# Fitting two helices to a hydrolase surface

A surface that mixes greasy side chains with charges and exposed backbone poses a chemical problem. A binder must cover the hydrocarbon without stranding polar groups that would otherwise bond to water. Our target, 5-hydroxyisourate hydrolase from Bacillaceae, offers such a surface, with leucines and aromatic rings beside histidines, an aspartate and an arginine. An 80-residue minibinder meets it with two helices.

Every structure and outcome here is a computed prediction, and none is a laboratory measurement.

Target sequence: MPALTTHILDLTHGQPAAGVAVEVFFFGSGAEKKKITQSVTNADGRVSEPLVSADEFKAGEYELLYHIGTYFGQKEMNSEGPPFLNRVSVRVSLSEAEAHYHIPLLISPWGYQVYRGS

Starting binder: SEEERFINLLAATVKRMKINVINAKSDQADELFDNLDILYEAIKRLKYEFDKDNKEHQKKLDELLKKVRKAKRKLREKFQ

The predicted pose of the binder on its target:
Amino acid sequence: MPALTTHILDLTHGQPAAGVAVEVFFFGSGAEKKKITQSVTNADGRVSEPLVSADEFKAGEYELLYHIGTYFGQKEMNSEGPPFLNRVSVRVSLSEAEAHYHIPLLISPWGYQVYRGS
Amino acid sequence: SEEERFINLLAATVKRMKINVINAKSDQADELFDNLDILYEAIKRLKYEFDKDNKEHQKKLDELLKKVRKAKRKLREKFQ
Repeated sequence: MPALTTHILDLTHGQPAAGVAVEVFFFGSGAEKKKITQSVTNADGRVSEPLVSADEFKAGEYELLYHIGTYFGQKEMNSEGPPFLNRVSVRVSLSEAEAHYHIPLLISPWGYQVYRGS
Repeated sequence: SEEERFINLLAATVKRMKINVINAKSDQADELFDNLDILYEAIKRLKYEFDKDNKEHQKKLDELLKKVRKAKRKLREKFQ
């Protein structure tokens, strides 16, 4: 059964990114999105529960919104003013054909890498 | 260049993860394997996305892949 999970690695500090707020939105047939989940990464840089469980899964377009500016602000990495990368938005298409979806995210204050993991 | 900056960041990250492997206790092993796998796959992806004709950068990424594989092997030997 499909599920959506994520794992965040702080490249700047070489460690899991604990305490990152993550919001998930689902897009219906129109352009409007509905917030369906929010979570905060644990000490391992993961969410303790899937962002979308198999019971609630619907095929379609999702957006994961990662609040990395707040995370790096707590680590005193932002130099002055608002952070350059405040929120990272990843929009993905999920189908019922897959057993699960995992989204690793690698972050620094000035760049990120996202991809579909195993 | 942006490629060079990212390579330097990855190199520093690999170095820190090697230290984490050296200092690891048994209850940290699974997390370290997962993080090394994520890092390995990210570097492989960057080889595909980076300028394939930049031989210096491609060589540096290959060296980082070798270092991550070595760190994974040491972690296996330590706890398996």

Each design mutates the best design so far and is compared with it. Mutations are always in the binder, and target residues are labelled as such.

## Design 1

Q: On helix 2, Ile38 touches target His7, Pro104 and Tyr115, while Leu46 rests on target Gln113. How do Ile38Thr and Leu46Lys look for binding?

A: Poor; predicted binding deteriorates. No reliable bound arrangement emerges. Both mutations make a greasy contact more polar, but their effects cannot be separated.

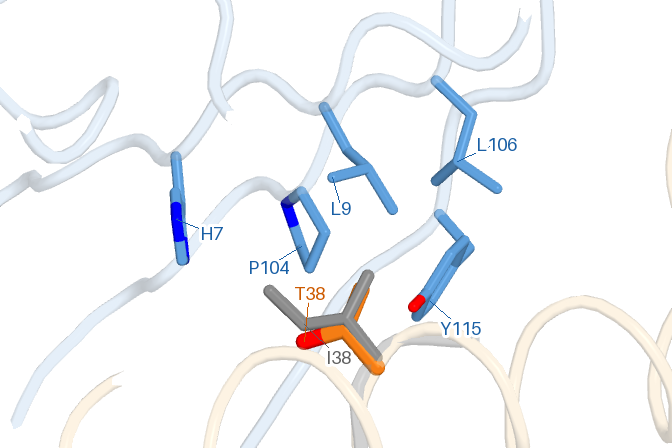
Ile38Thr overlaid on the earlier pose near target His7, Leu9 and Pro104, with the old side chain gray, the new one orange and target residues blue. Here and below, any dashes link polar atoms that lie close in one sampled model; the text counts only contacts that most of the models share.

## Design 2

Q: Arg16, on helix 1, hydrogen-bonds to the backbone of target Leu11 and Thr12. Glu31, on helix 2, sits beside the like-charged target Asp44. Do Arg16Leu and Glu31Ser leave binding intact?

A: No, they are predicted to impair it, and the binder's placement becomes uncertain. Leucine cannot make arginine's side-chain hydrogen bonds, which may outweigh any relief of charge repulsion.

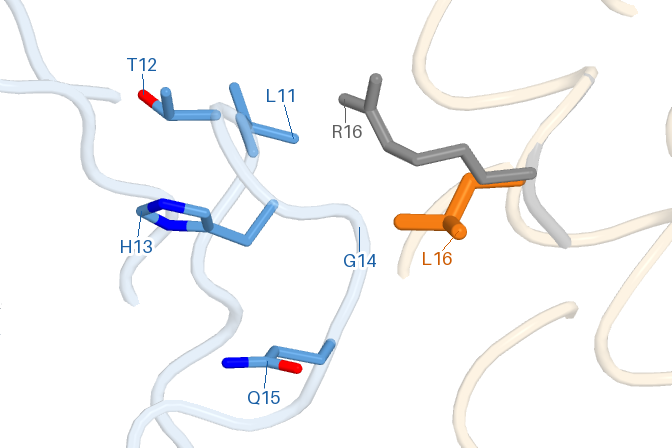
Arg16Leu overlaid on the earlier pose beside target Leu11, Thr12 and His13.

## Design 3

Q: Leu10, on helix 1, grazes target Leu11; Arg16 holds the target's Thr12 loop; Leu46 meets target Gln113. Is a variant with Leu10Tyr, Arg16Leu and Leu46Lys worse at binding?

A: Yes, it is predicted to be worse, with no dependable pose. Two of these mutations appeared in earlier setbacks, so we learn little about the tyrosine.

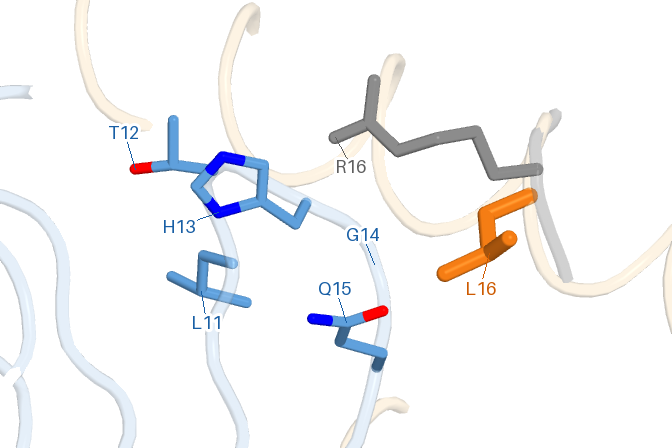
Arg16Leu overlaid on the earlier pose near target Thr12, His13 and Gly14.

## Design 4

Q: On helix 1, Thr13 hydrogen-bonds to target Leu11's backbone and Met17 touches target Leu9. On helix 2, Asn35 hydrogen-bonds to target His7. Do Thr13Gly, Met17Trp and Asn35Ser leave affinity intact?

A: Predicted affinity actually increases, and all three are carried forward. Trp17 spreads across target Leu9, Leu11, Gly14 and Gln15, while Ile38 gains target Leu9 and Leu106. Both hydrogen bonds disappear, but the smaller residues may make room for the broad indole ring.

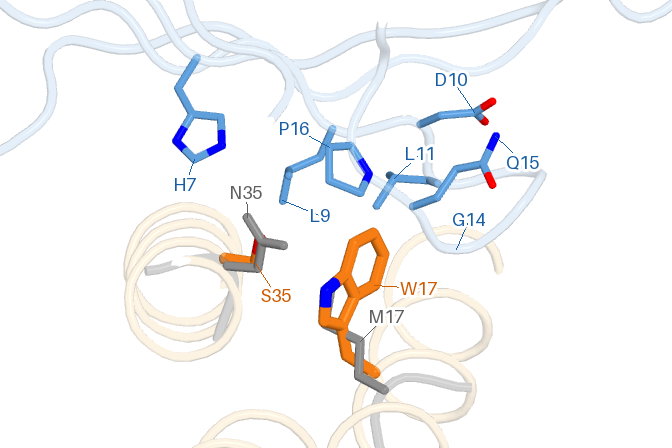
Met17Trp and Asn35Ser beside target His7, Leu9, Leu11 and Gly14.

## Design 5

Q: On helix 2, Asp34 forms a salt bridge with target Arg46, and Asp37 brushes target Tyr115. Which way does affinity move with Asp34Val and Asp37Glu?

A: Sharply downward in the prediction, with no convincing pose. Asp37Glu preserves its charge, so the likelier cause is valine's inability to pair with the arginine.

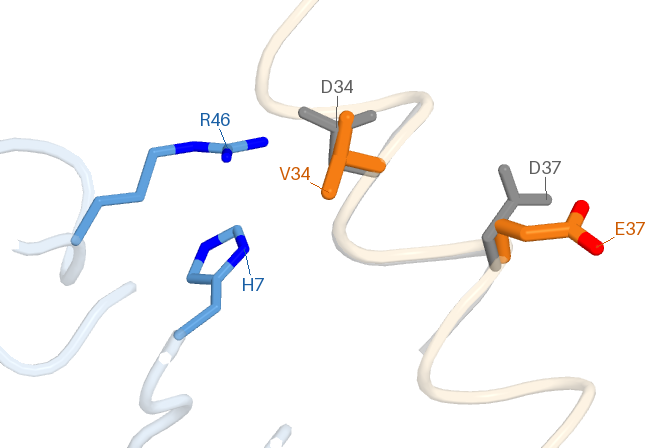
Asp34Val and Asp37Glu overlaid on the earlier pose, with target His7 and Arg46.

## Design 6

Q: Trp17 covers target Leu9 and Leu11, and Ala42, on helix 2, fits against target Leu106 and Gln113. How do Trp17Asn and Ala42Tyr look for binding?

A: Very poor; predicted binding falls steeply and the docking is unresolved. Asparagine gives up a broad nonpolar face, and tyrosine may crowd a spot that suits a methyl group.

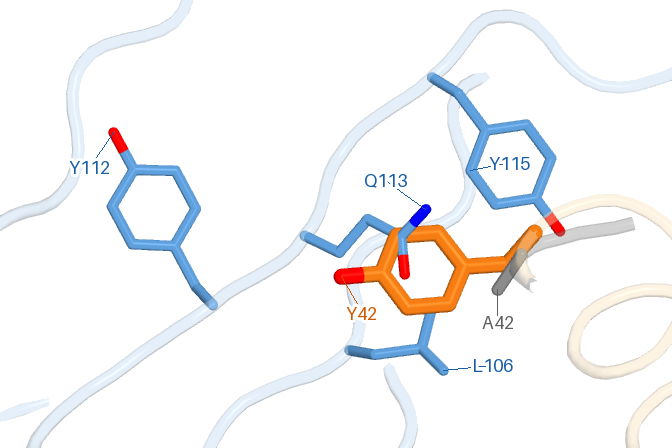
Ala42Tyr overlaid on the earlier pose near target Leu106, Gln113 and Tyr115.

## Design 7

Q: Along helix 2, Glu31 touches target Pro16 and Asp44, Ser35 touches target Leu9, and Arg45 meets target Tyr115 and the Arg116 backbone. Do Glu31Pro, Ser35Asn and Arg45His leave binding intact?

A: No, modelled binding weakens, and no trustworthy pose remains. Proline may disturb the helix, or the restored asparagine may fit poorly alongside Trp17.

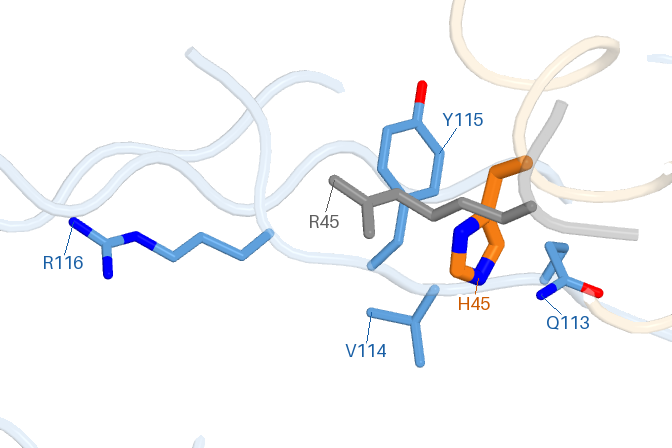
Arg45His beside target Tyr115 and Arg116.

## Design 8

Q: Gly13 skims target Leu11, Ile38 packs among target His7, Leu9, Pro104 and Leu106, and Leu46 meets target Gln113. Is a variant with Gly13Asp, Ile38Gly and Leu46Phe worse at binding?

A: Yes, far worse by prediction, and it cannot be placed reliably. Glycine removes a central side chain and tends to loosen helices, while aspartate puts charge beside a leucine. The phenylalanine's share is unknown.

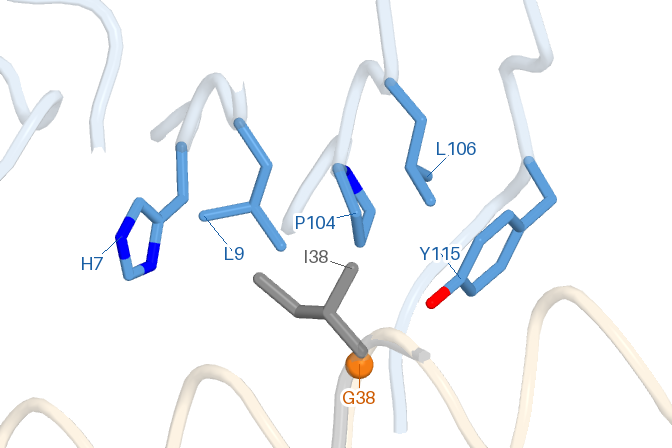
Ile38Gly overlaid on the earlier pose among target His7, Leu9, Pro104 and Leu106.

## Design 9

Q: Binder Leu9, on helix 1, lies against target Leu11 and Ser108, and Arg16 bonds to target Thr12's backbone. Do Leu9Tyr and Arg16His leave affinity intact?

A: No, computed affinity drops steeply, leaving the pose in doubt. Tyrosine may be too bulky here, and histidine lacks arginine's reach.

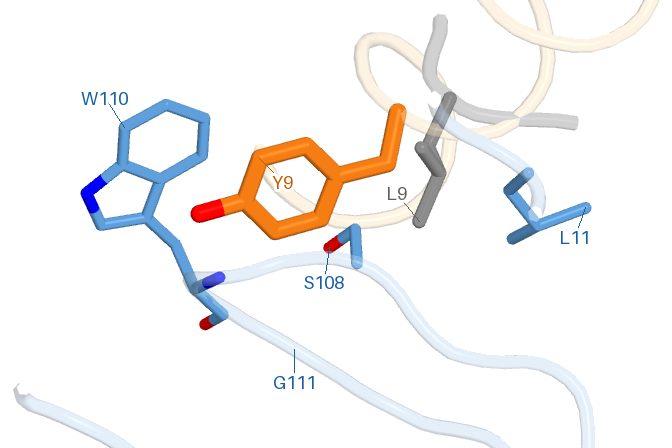
Leu9Tyr near target Leu11, Ser108 and Trp110.

## Design 10

Q: Arg16 and Trp17 together cover much of the target from Leu9 to Gln15, while Ala42 meets target Leu106. Which way does affinity move with Arg16Gln, Trp17Thr and Ala42His?

A: Far downward, the prediction says, with no settled pose. Shrinking two broad contacts while enlarging a snug one offers several possible causes.

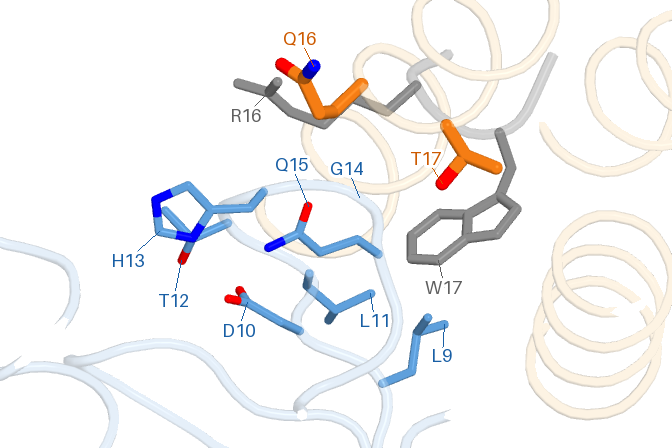
Arg16Gln and Trp17Thr along target Leu9 through Gln15.

## Design 11

Q: Ile38 sits among target His7, Leu9, Pro104 and Leu106, and Arg45 reaches target Tyr115 and Arg116. How do Ile38Thr and Arg45His look for binding?

A: Very promising; predicted binding improves greatly, and both are kept. Thr38 hydrogen-bonds to target His7 while still touching target Leu9. His45 stays on target Tyr115, and Trp17 gains a hydrogen bond to target Gly14's backbone.

Threonine plausibly suits this border because it offers both a hydroxyl and a methyl, though neither mutation is isolated. Each appeared in an earlier setback, so context seems to matter. In Design 1, for instance, Asn35 was still present as a possible competitor for target His7.

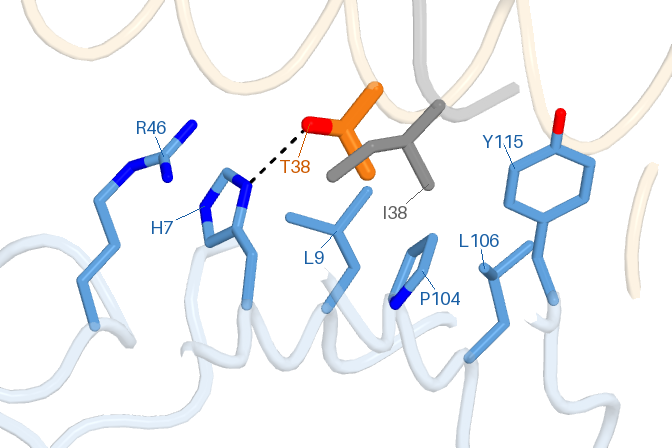
Ile38Thr beside target His7, Leu9 and Leu106.

## Design 12

Q: On helix 2, Asp27 makes no lasting target contact, and Ser35 lightly touches target His7, Leu9 and Pro16. Do Asp27Lys and Ser35Asp leave binding intact?

A: No, they severely impair predicted binding. Lys27 stays clear, but Asp35 presses on target Leu9 and Pro16, and Glu31 comes near target Asp44 again. Stripping water from a charge against nonpolar residues is probably costly.

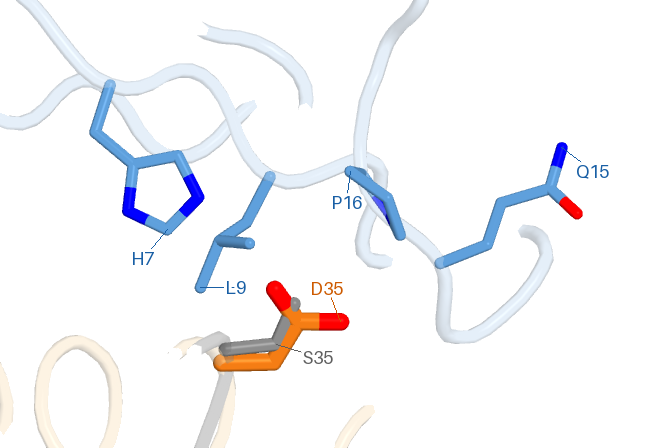
Ser35Asp near target His7, Leu9 and Pro16.

## Design 13

Q: Glu31 rests on target Pro16, and Asp34 pairs with target Arg46. Is a variant with Glu31Arg and Asp34Thr worse at binding?

A: Yes, it is predicted to be much worse. Arg31 gains a salt bridge to target Asp44 and a hydrogen bond to target Ala43's backbone, but Thr34 hardly reaches target Arg46. The new ion pair apparently cannot replace the old one.

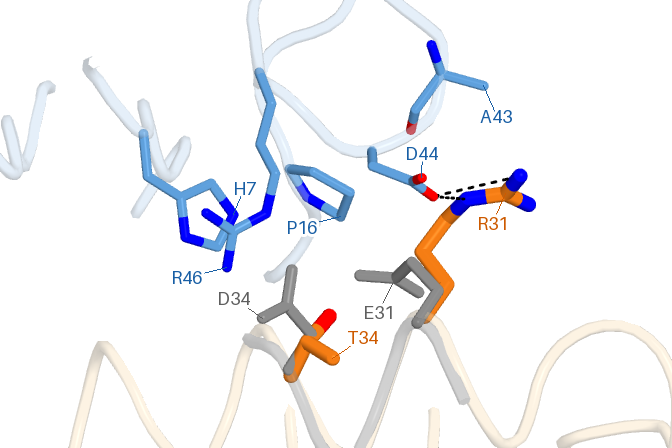
Glu31Arg and Asp34Thr with target Ala43, Asp44 and Arg46.

## Design 14

Q: Glu31 touches target Pro16, Phe33 has no steady partner on the target, and Ser35 lies near target Leu9. Do Glu31Ser, Phe33Gln and Ser35Asp leave affinity intact?

A: No, expected affinity plunges, even though Ser31 hydrogen-bonds to target Asp44 and Asp35 to target His7. Gln33 stays off the interface. As in Design 12, Asp35 lies against target Leu9 and Pro16, which strengthens the suspicion that charge is unwelcome there.

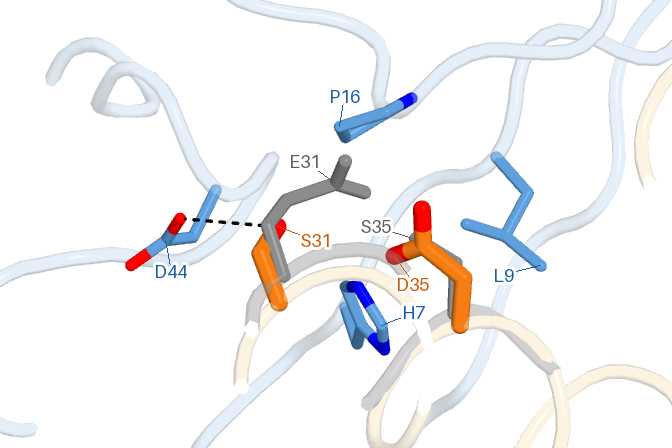
Ser35Asp and Glu31Ser with target His7, Leu9, Pro16 and Asp44.

## Design 15

Q: Arg16 bonds to target Thr12, Trp17 covers target Leu9 and Leu11, and Glu31 touches target Pro16. Which way does affinity move with Arg16Asn, Trp17Arg and Glu31Arg?

A: Steeply downward in the model, with no credible pose. Asparagine may fall short of the loop, and Arg17 would bring charge to the leucines.

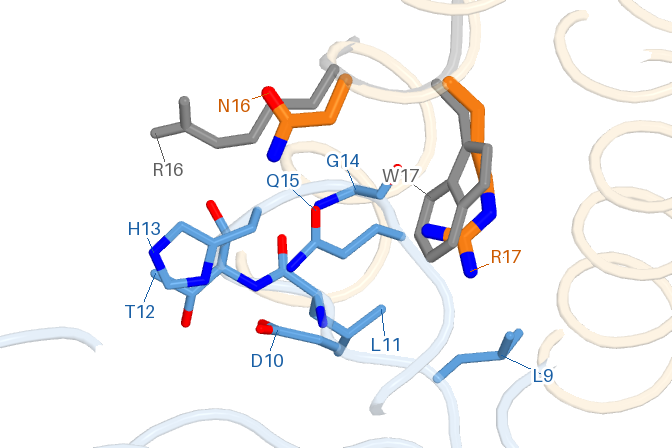
Trp17Arg and Arg16Asn overlaid on the earlier pose along target Leu9 through Gln15.

## Design 16

Q: Arg16 hydrogen-bonds to target Thr12's backbone, and Asp34 pairs with target Arg46. How do Arg16Lys and Asp34Ala look for binding?

A: Poor; predicted binding declines. Lys16 still lies along the loop but loses the hydrogen bond, and Ala34 cannot form the salt bridge. Binder Glu41 gains a hydrogen bond to target Ser118, apparently too little to compensate.

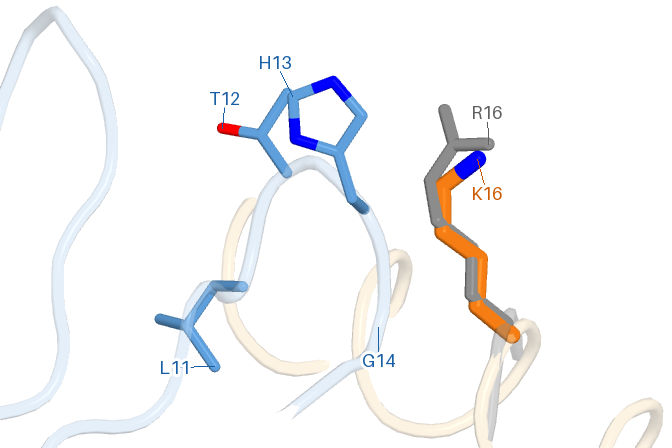
Arg16Lys beside target Thr12, His13 and Gly14.

## Design 17

Q: Gly13 skims target Leu11 and Gly14, beside Trp17 on target Leu9, Leu11, Gly14 and Gln15. Do Gly13Ala and Trp17Tyr leave binding intact?

A: No, modelled binding suffers badly. Ala13 touches target Leu11, and Tyr17 hydrogen-bonds to target Gln15's backbone but loses both leucines. The smaller ring probably covers too little nonpolar surface.

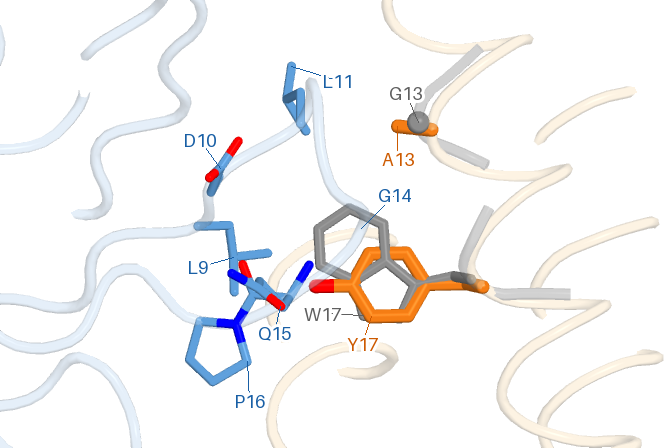
Trp17Tyr and Gly13Ala near target Leu9, Leu11, Gly14 and Gln15.

## Design 18

Q: On helix 1, Leu10 now packs against target Leu11, and Asn20 hydrogen-bonds to target Gly14's backbone. Is a variant with Leu10Tyr and Asn20Ser worse at binding?

A: No, it is predicted to be better, and both are carried forward. Tyr10 spans target Leu11 and Leu106 and hydrogen-bonds to target Gln113, while Ser20 gives up its bond. A ring with a polar tip seems well matched here, and Design 3's setback may have come from its other mutations.

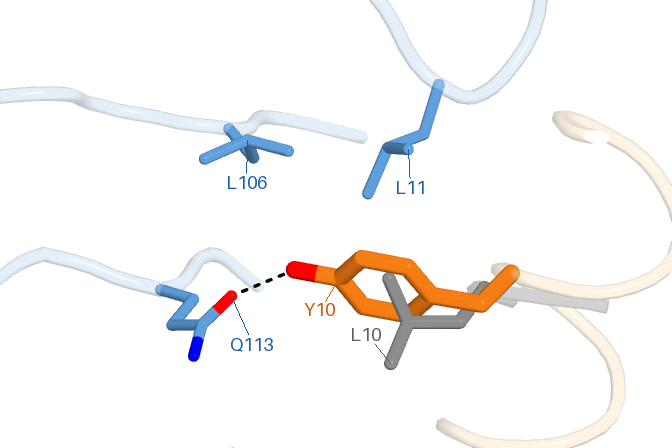
Leu10Tyr with target Leu11, Leu106 and Gln113.

## Design 19

Q: Phe6, on helix 1, packs against target Trp110, Gly111 and Tyr112, and Trp17 covers target Leu9 and Leu11. Do Phe6Arg and Trp17Tyr leave affinity intact?

A: No, predicted affinity drops sharply. Arg6 only grazes target Tyr112 and Gln113, and Tyr17 keeps target Leu9 but again misses target Leu11. Lost packing at both positions is the likely cost.

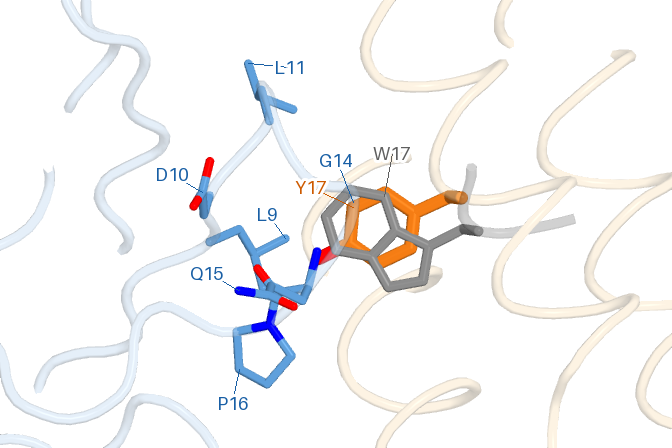
Trp17Tyr near target Leu9, Leu11 and Gln15.

## What this target wants

Design 18 is the best overall, with a confidently modelled interface and far better predicted binding than the start. It carries Leu10Tyr, Thr13Gly, Met17Trp, Asn20Ser, Asn35Ser, Ile38Thr and Arg45His.

Final binder: SEEERFINLYAAGVKRWKISVINAKSDQADELFDSLDTLYEAIKHLKYEFDKDNKEHQKKLDELLKKVRKAKRKLREKFQ

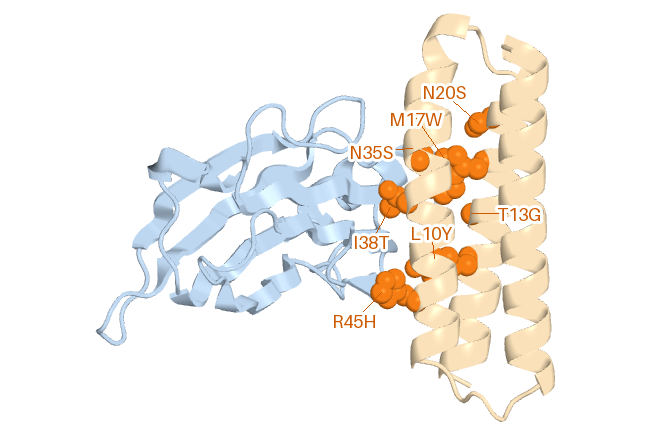
The final complex, with the target pale blue, the binder pale orange and side chains that differ from the start as orange spheres.

On helix 1, the predictions favor broad nonpolar coverage: Trp17 across target Leu9 and Leu11, Tyr10 reaching target Leu106 and Gln113, and Phe6 and binder Leu9 beside target Trp110. They also favor Arg16, long enough to hydrogen-bond to the Thr12 loop of the target.

On helix 2, they favor Asp34 opposite target Arg46, Thr38 bonding to target His7, and His45 against target Tyr115. Small side chains appear to suit position 13 on the first helix and positions 35 and 42 on the second.

Because the mutations came in groups, each preference is an inference. The predictions argue against replacing Arg16 or Trp17, removing the charge at 34, adding one at 35, or placing a ring at 42, even when the change brings a new polar contact.